User: How does a binder grip a surface where greasy phenylalanine and leucine side chains lie among charged and polar ones? The site belongs to a Na+-translocating membrane potential-generating system MpsC domain-containing protein from the Terrabacteria group.

Target: MKRTKGEIEAEISKAITQWEKDFLGRGSLSVKSDILRDMVIISLQGILTPAEYRVCSTNEGLLNIKRTRSELVESGEQDLNEIIFKITGIKVMSFHSDLSTVTGERIIVFKLEDNLEKHI

Starting minibinder: SSERLVRELERLMFEYVVEKRPKYAEFQMRFYRAFLRDPALTLSAILVFEDMSRDDPEYQRRLREILSS

In silico complex, binder last:
């Protein structure tokens, strides 16, 4: 039976949450996935702890927290790309990620080799 | 000394990832080793570990002991 766009998005969010629990020890407060043409866009909320927010009050601390958190997530890129491929059937061409220290949100964009909406 | 502190933290963090995060332990050990030995990133790495291990009271206690010594 053919999966809807929303079902694929929910499957991705669930898998990303489980990867976070396995890799980082806890899941985000929320994970939202959106399919847009050849992209899968993931919003992860609640990334930073209160202690980390306090460190971000200086420019040096902000850059160090971003670097540390980004290196951890980006090192998991291969696992994340495999998760997306297994769910969508389309290979990931590129992985993009950034963390906002103001909101504690991480945005991840998986650029796929083909338009996923054409396959839904 | 700061070298002794780094070695104690590294040992704790490696033990934690092997015991509690075995699927990713090899990678996480490389992460902690590199970040603990960069003075600009040491505090950030400690905060990541504290968060990762927050539900493990033995590891939290051992972390506090190392940091207070």
């Amino acid at each position: 039976m053919k999966r809807t766009k929303g079902e694929i998005e929910a499957e991705i969010s669930k898998a990303i949450t489980q990867w976070e629990k396995d890799f980082l020890g806890r899941g985000s407060l929320s994970v939202k996935s959106d399919i847009l043409r050849d992209m899968v866009i993931i919003s992860l909320q609640g990334i930073l702890t209160p202690a980390e927010y306090r460190v971000c009050s200086t420019n040096e601390g902000l850059l160090n927290i971003k670097r540390t958190r980004s290196e951890l997530v980006e090192s998991g890129e291969q696992d994340l790309n495999e998760i997306i491929f297994k769910i969508t059937g389309i290979k990931v061409m590129s992985f993009h990620s950034d963390l906002s220290t103001v909101t504690g949100e991480r945005i991840i964009v998986f650029k796929l080799e083909d338009n996923l909406e054409k396959h839904i | 000394s700061s070298e002794r502190l780094v070695r104690e933290l590294e040992r704790l963090m490696f033990e934690y990832v092997v015991e509690k995060r075995p699927k990713y332990a090899e990678f996480q050990m490389r992460f902690y080793r590199a970040f603990l030995r960069d003075p600009a990133l040491t505090l950030s790495a400690i905060l990541v570990f504290e968060d990762m291990s927050r539900d493990d009271p033995e590891y939290q206690r051992r972390l506090r002991e190392i940091l207070s010594s």

Expert: It has to cover the nonpolar parts while compensating any polar groups it takes out of water. All structures and binding effects here are computed, not measured. Each round compares one binder mutation with the current lead, initially the starting design.

User: What does D51E do in helix 3?

Expert: D51 lies against target R26 and T49, near E52, and forms salt bridges with target R26 and R69. Predicted affinity is lower with glutamate. No reliable pose emerges, but since the charge is unchanged, the extra length may be at fault.

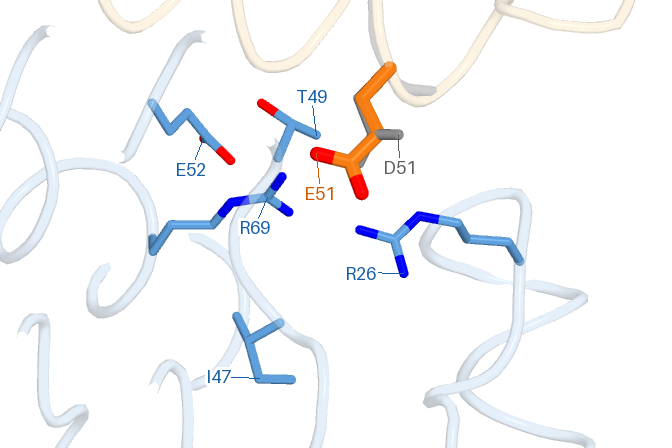
D51E overlaid on the earlier pose, with the old side chain gray, the new one orange, and target residues including R26, T49 and R69 blue. The close-ups each come from a single predicted structure, whose polar contacts are dashed; the text goes by what most predictions agree on, which may be fewer bonds.

User: And R21W, in a loop?

Expert: R21 only grazes target K21, D22, F23 and G25. The variant is predicted to bind more weakly. Its placement is uncertain, and such faint original contacts don't explain the loss.

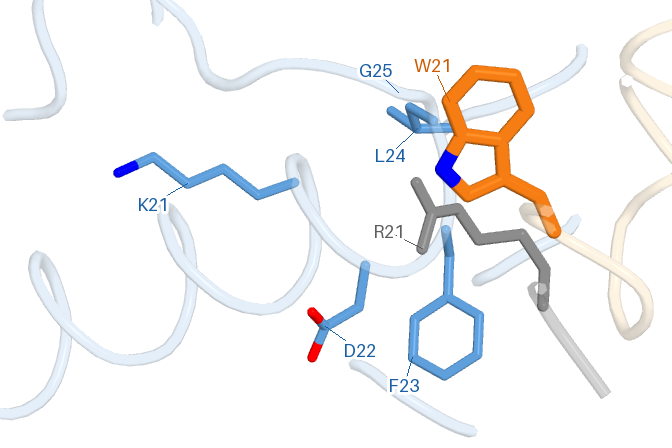
R21W beside target K21, D22, F23 and G25.

User: How about M52Y in helix 3?

Expert: M52 rests on target L24. With tyrosine, predicted affinity is lower. The complex is unresolved, though a rigid ring with a hydroxyl may fit this greasy spot less easily than flexible methionine.

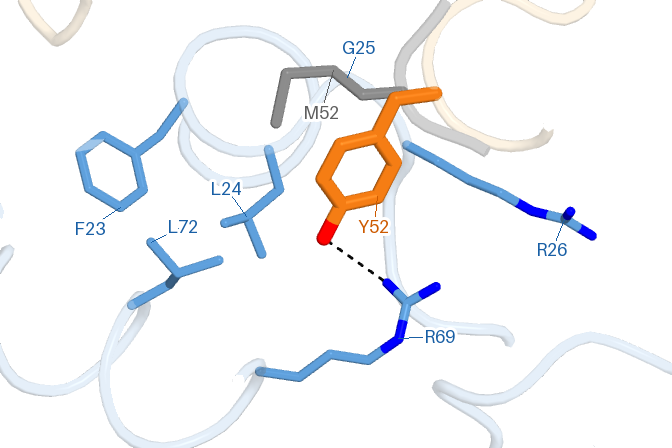
M52Y with target F23, L24 and L72.

User: What happens with S44E, on the same helix?

Expert: S44 sits against target T68. Weaker binding is predicted, with no dependable pose. Glutamate may bring too much bulk, or bury a charge.

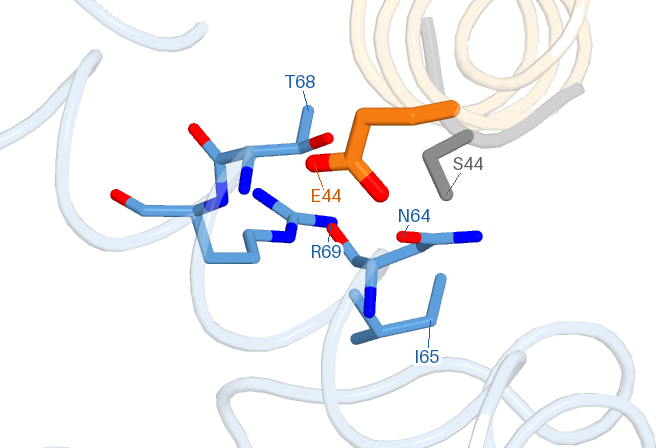
S44E overlaid on the earlier pose, near target N64, I65 and T68.

User: Does R21Q change anything?

Expert: It replaces the arginine that brushes the target around D22, and predicted affinity is lower. New contacts can't be assigned, but a long polar side chain apparently isn't enough here.

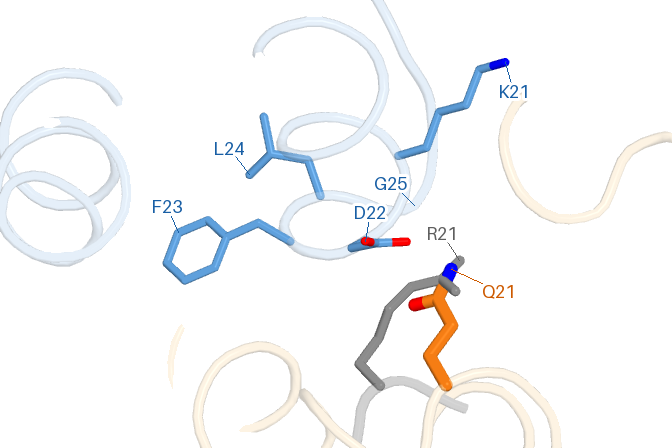
R21Q near target K21 through G25.

User: And R21N?

Expert: The same light contacts are at stake. This variant is predicted to bind more weakly, and its position is unclear. Shortening the neutral amide seems to be no remedy.

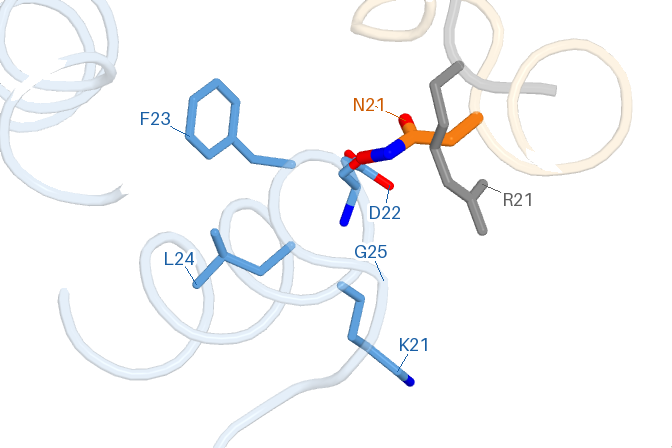
R21N alongside target K21, D22 and F23.

User: What about S44F?

Expert: An aromatic ring replaces the serine touching target T68. Predicted affinity is lower, without a trustworthy structure. Since charged and nonpolar replacements both lose, crowding is a plausible shared cause.

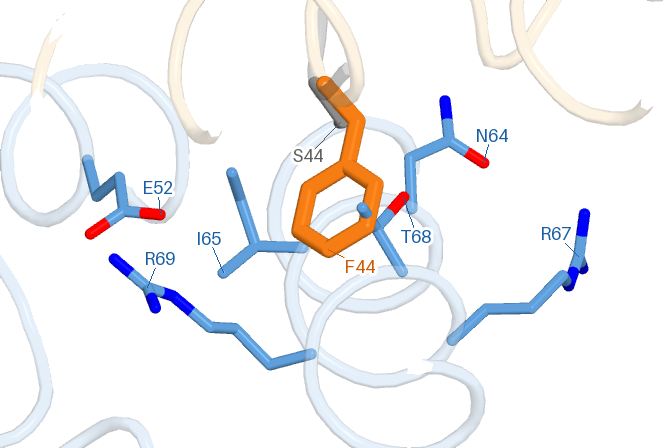
S44F laid onto the earlier pose, among target N64, I65, T68 and R69.

User: How does the loop mutation Y24M fare?

Expert: Y24 leans on target D22, F23 and D79. The methionine version is predicted to bind more weakly. Its geometry is uncertain, but a thin chain probably can't replace the ring's broad packing surface.

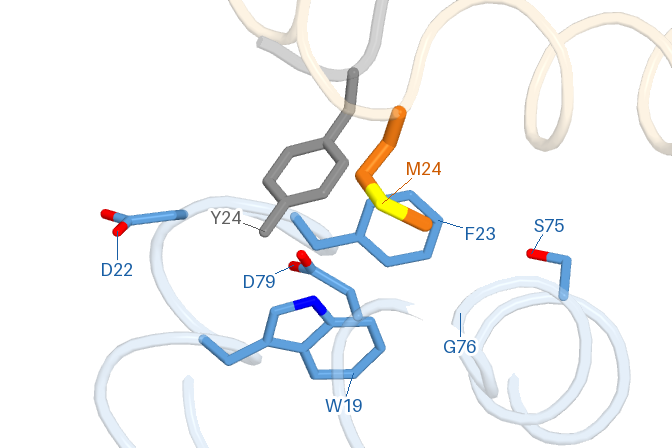
Y24M with target D22, F23 and D79.

User: What of Q28E in helix 2?

Expert: Q28 contacts target F23 and hydrogen-bonds to its backbone. Predicted affinity is lower, and no pose is convincing. Glutamine's amide can donate a hydrogen bond to a backbone carbonyl while charged glutamate cannot, which may explain the drop.

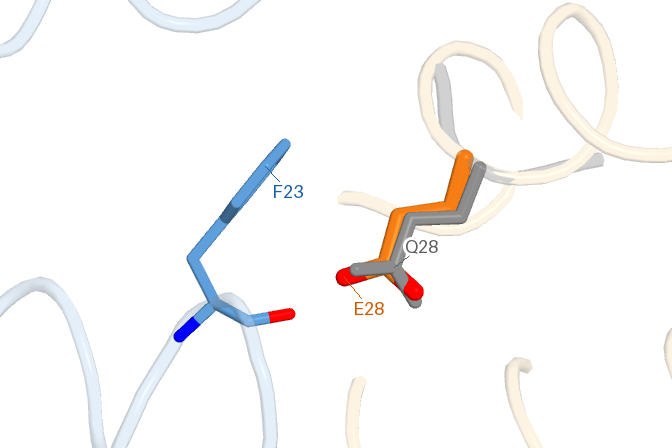
Q28E superimposed on the earlier pose beside target F23.

User: And A40R in helix 3?

Expert: The backbone of A40 hydrogen-bonds to target N64. With arginine, the design is predicted to bind more weakly. It can't be placed reliably; perhaps the long side chain obstructs that close approach.

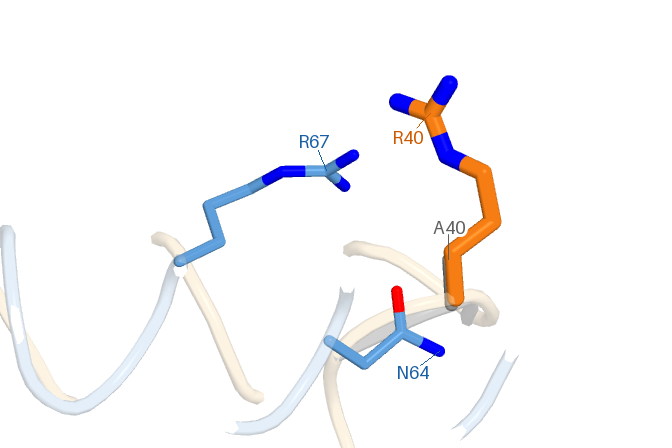
A40R overlaid on the earlier pose, by target N64 and R67.

User: What does S44N give?

Expert: The serine against target T68 becomes a modestly larger polar residue. Predicted affinity is lower, with contacts undetermined. Glutamate, phenylalanine and asparagine all exceed serine in size, suggesting limited room.

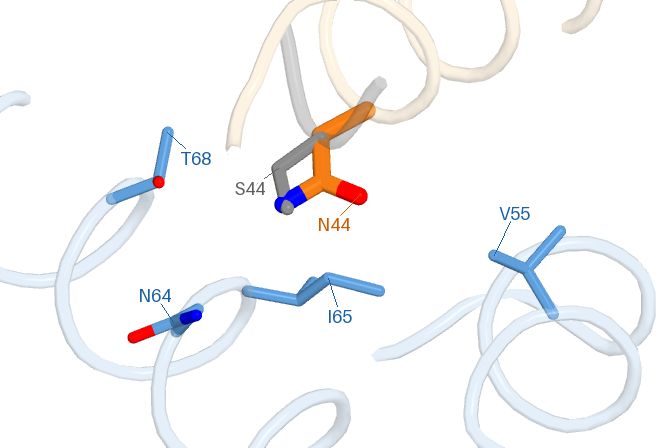
S44N amid target V55, N64, I65 and T68.

User: How about A40G?

Expert: This removes the methyl from the residue whose backbone bonds to target N64. The prediction is weaker binding, with no settled pose. Glycine may loosen the helix, so alanine could suit this spot by being both small and helix-favoring.

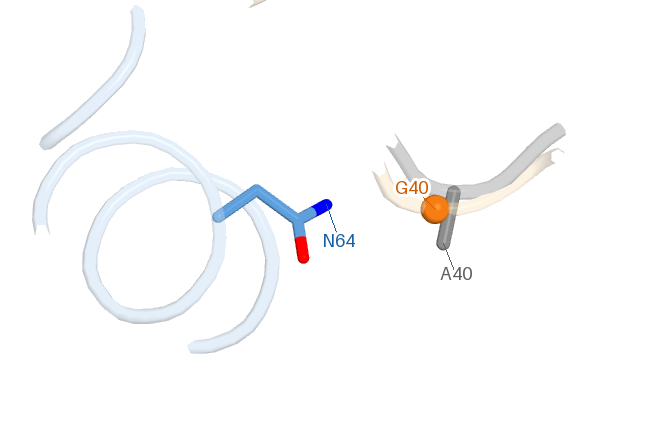
A40G laid onto the earlier pose next to target N64.

User: What comes of Y24E?

Expert: An acid replaces the ring lying on target D22, F23 and D79. Predicted affinity is lower and the arrangement doubtful. As with methionine, lost aromatic packing may matter, here perhaps compounded by repulsion from the target's aspartates.

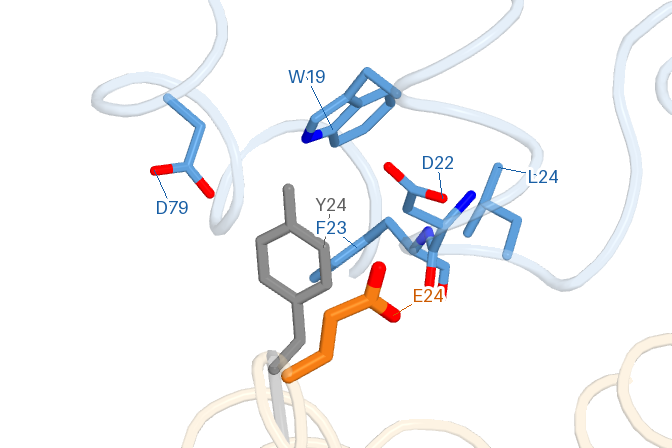
Y24E superimposed on the earlier pose, with target D22, F23 and D79.

User: And D51L?

Expert: It removes the charge pairing with target R26 and R69. The variant is predicted to bind more weakly and lacks a credible pose. Taken with D51E, this suggests that both aspartate's charge and its short reach matter.

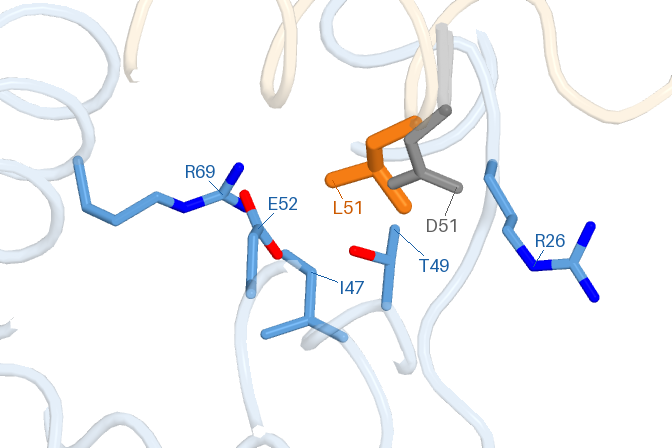
D51L near target R26, T49, E52 and R69.

User: What does R21Y do?

Expert: Tyrosine replaces the arginine skimming the target near D22. Predicted affinity is lower, and the binding mode is uncertain. Every replacement here removes a positive charge, so longer-range attraction might contribute, though the contacts don't establish it.

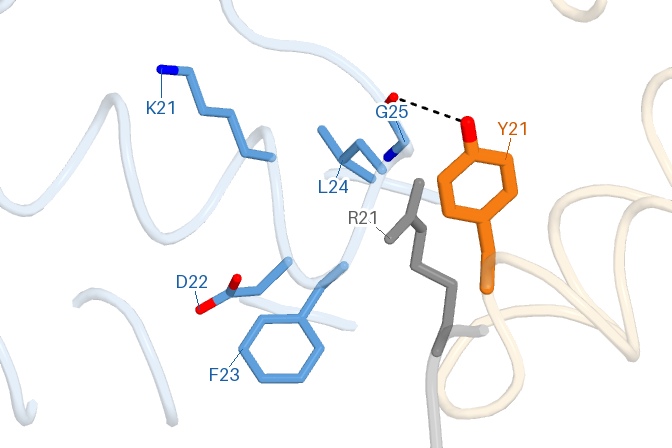
R21Y beside target D22, F23 and G25.

User: How about F35Q in helix 2?

Expert: F35 rests against target T68 and E71. The variant is predicted to bind far more tightly and becomes the current lead. Q35 still touches target T68 and now hydrogen-bonds to both residues. Elsewhere, binder D38 gains a salt bridge with target R67, while target T68 gains a hydrogen bond from binder S44 and packing from binder V48. The amide probably satisfies polar groups that the ring merely covered, letting its neighbors settle in.

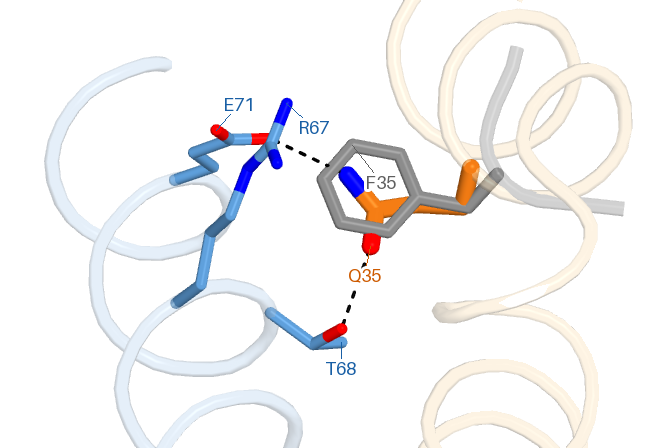
F35Q with target R67, T68 and E71.

User: With Q35 kept, what does D38Q do?

Expert: D38, in a loop, makes that salt bridge with target R67. Predicted affinity is about the same, so the current lead keeps aspartate. Q38 hydrogen-bonds to the same arginine, which may compensate for the lost charge pair.

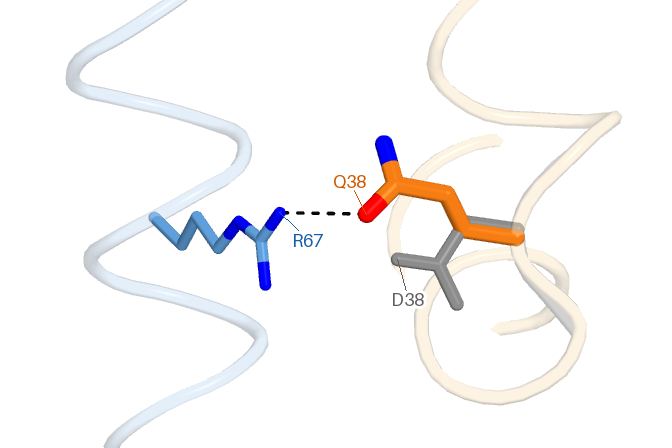
D38Q next to target R67.

User: And F27I in helix 2?

Expert: F27 makes only glancing contact with target S75. Predicted affinity is higher with isoleucine, and the mutation joins the current lead. I27 nestles against target F23 and S75, suggesting that its compact, branched shape fits better than the flat ring.

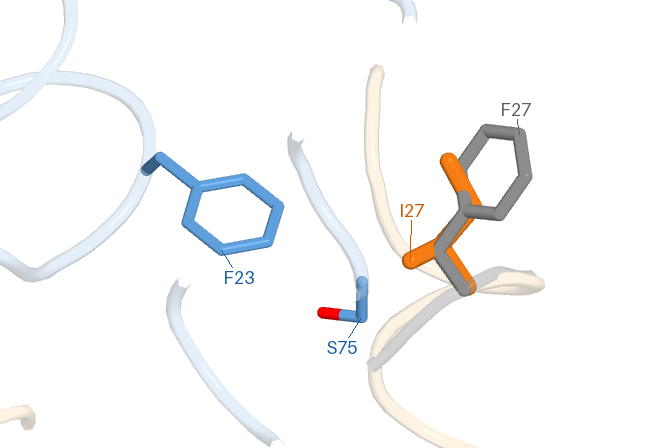
F27I with target F23 and S75.

User: Which design is best overall?

Expert: The one carrying F27I and F35Q, which is predicted to bind far more tightly than the start.

Its sequence: SSERLVRELERLMFEYVVEKRPKYAEIQMRFYRAQLRDPALTLSAILVFEDMSRDDPEYQRRLREILSS

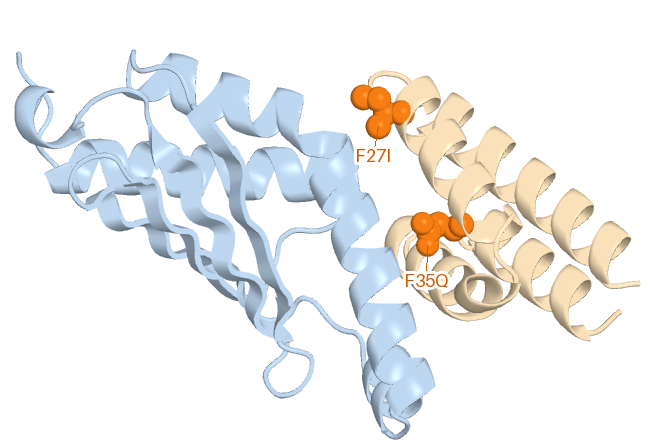
The whole final complex, with the target pale blue, the binder pale orange, and binder I27 and Q35 as orange spheres.

User: So what does this target want from a binder?

Expert: The predictions favor matching chemistry patch by patch. On binder helix 2, they prefer a hydrogen-bonding amide at 35 for target T68 and E71, a branched hydrophobe at 27 for target F23 and S75, and glutamine at 28 for the backbone of target F23. In the binder's loops, they favor tyrosine at 24 and, for unclear reasons, arginine at 21, while 38 accepts aspartate or glutamine opposite target R67.

On helix 3, they favor small residues, alanine at 40 and serine at 44, near target N64 and T68. Aspartate at 51 pairs with target R26 and R69, and flexible methionine at 52 covers target L24 and L72. Binder F31, L41, L47 and V48 add modelled packing, though no round tests them.

The predictions argue against phenylalanine at 27 or 35, extra bulk at 40, 44 or 52, glycine at 40, acids at 24 or 28, and lengthening or neutralizing the side chain at 51.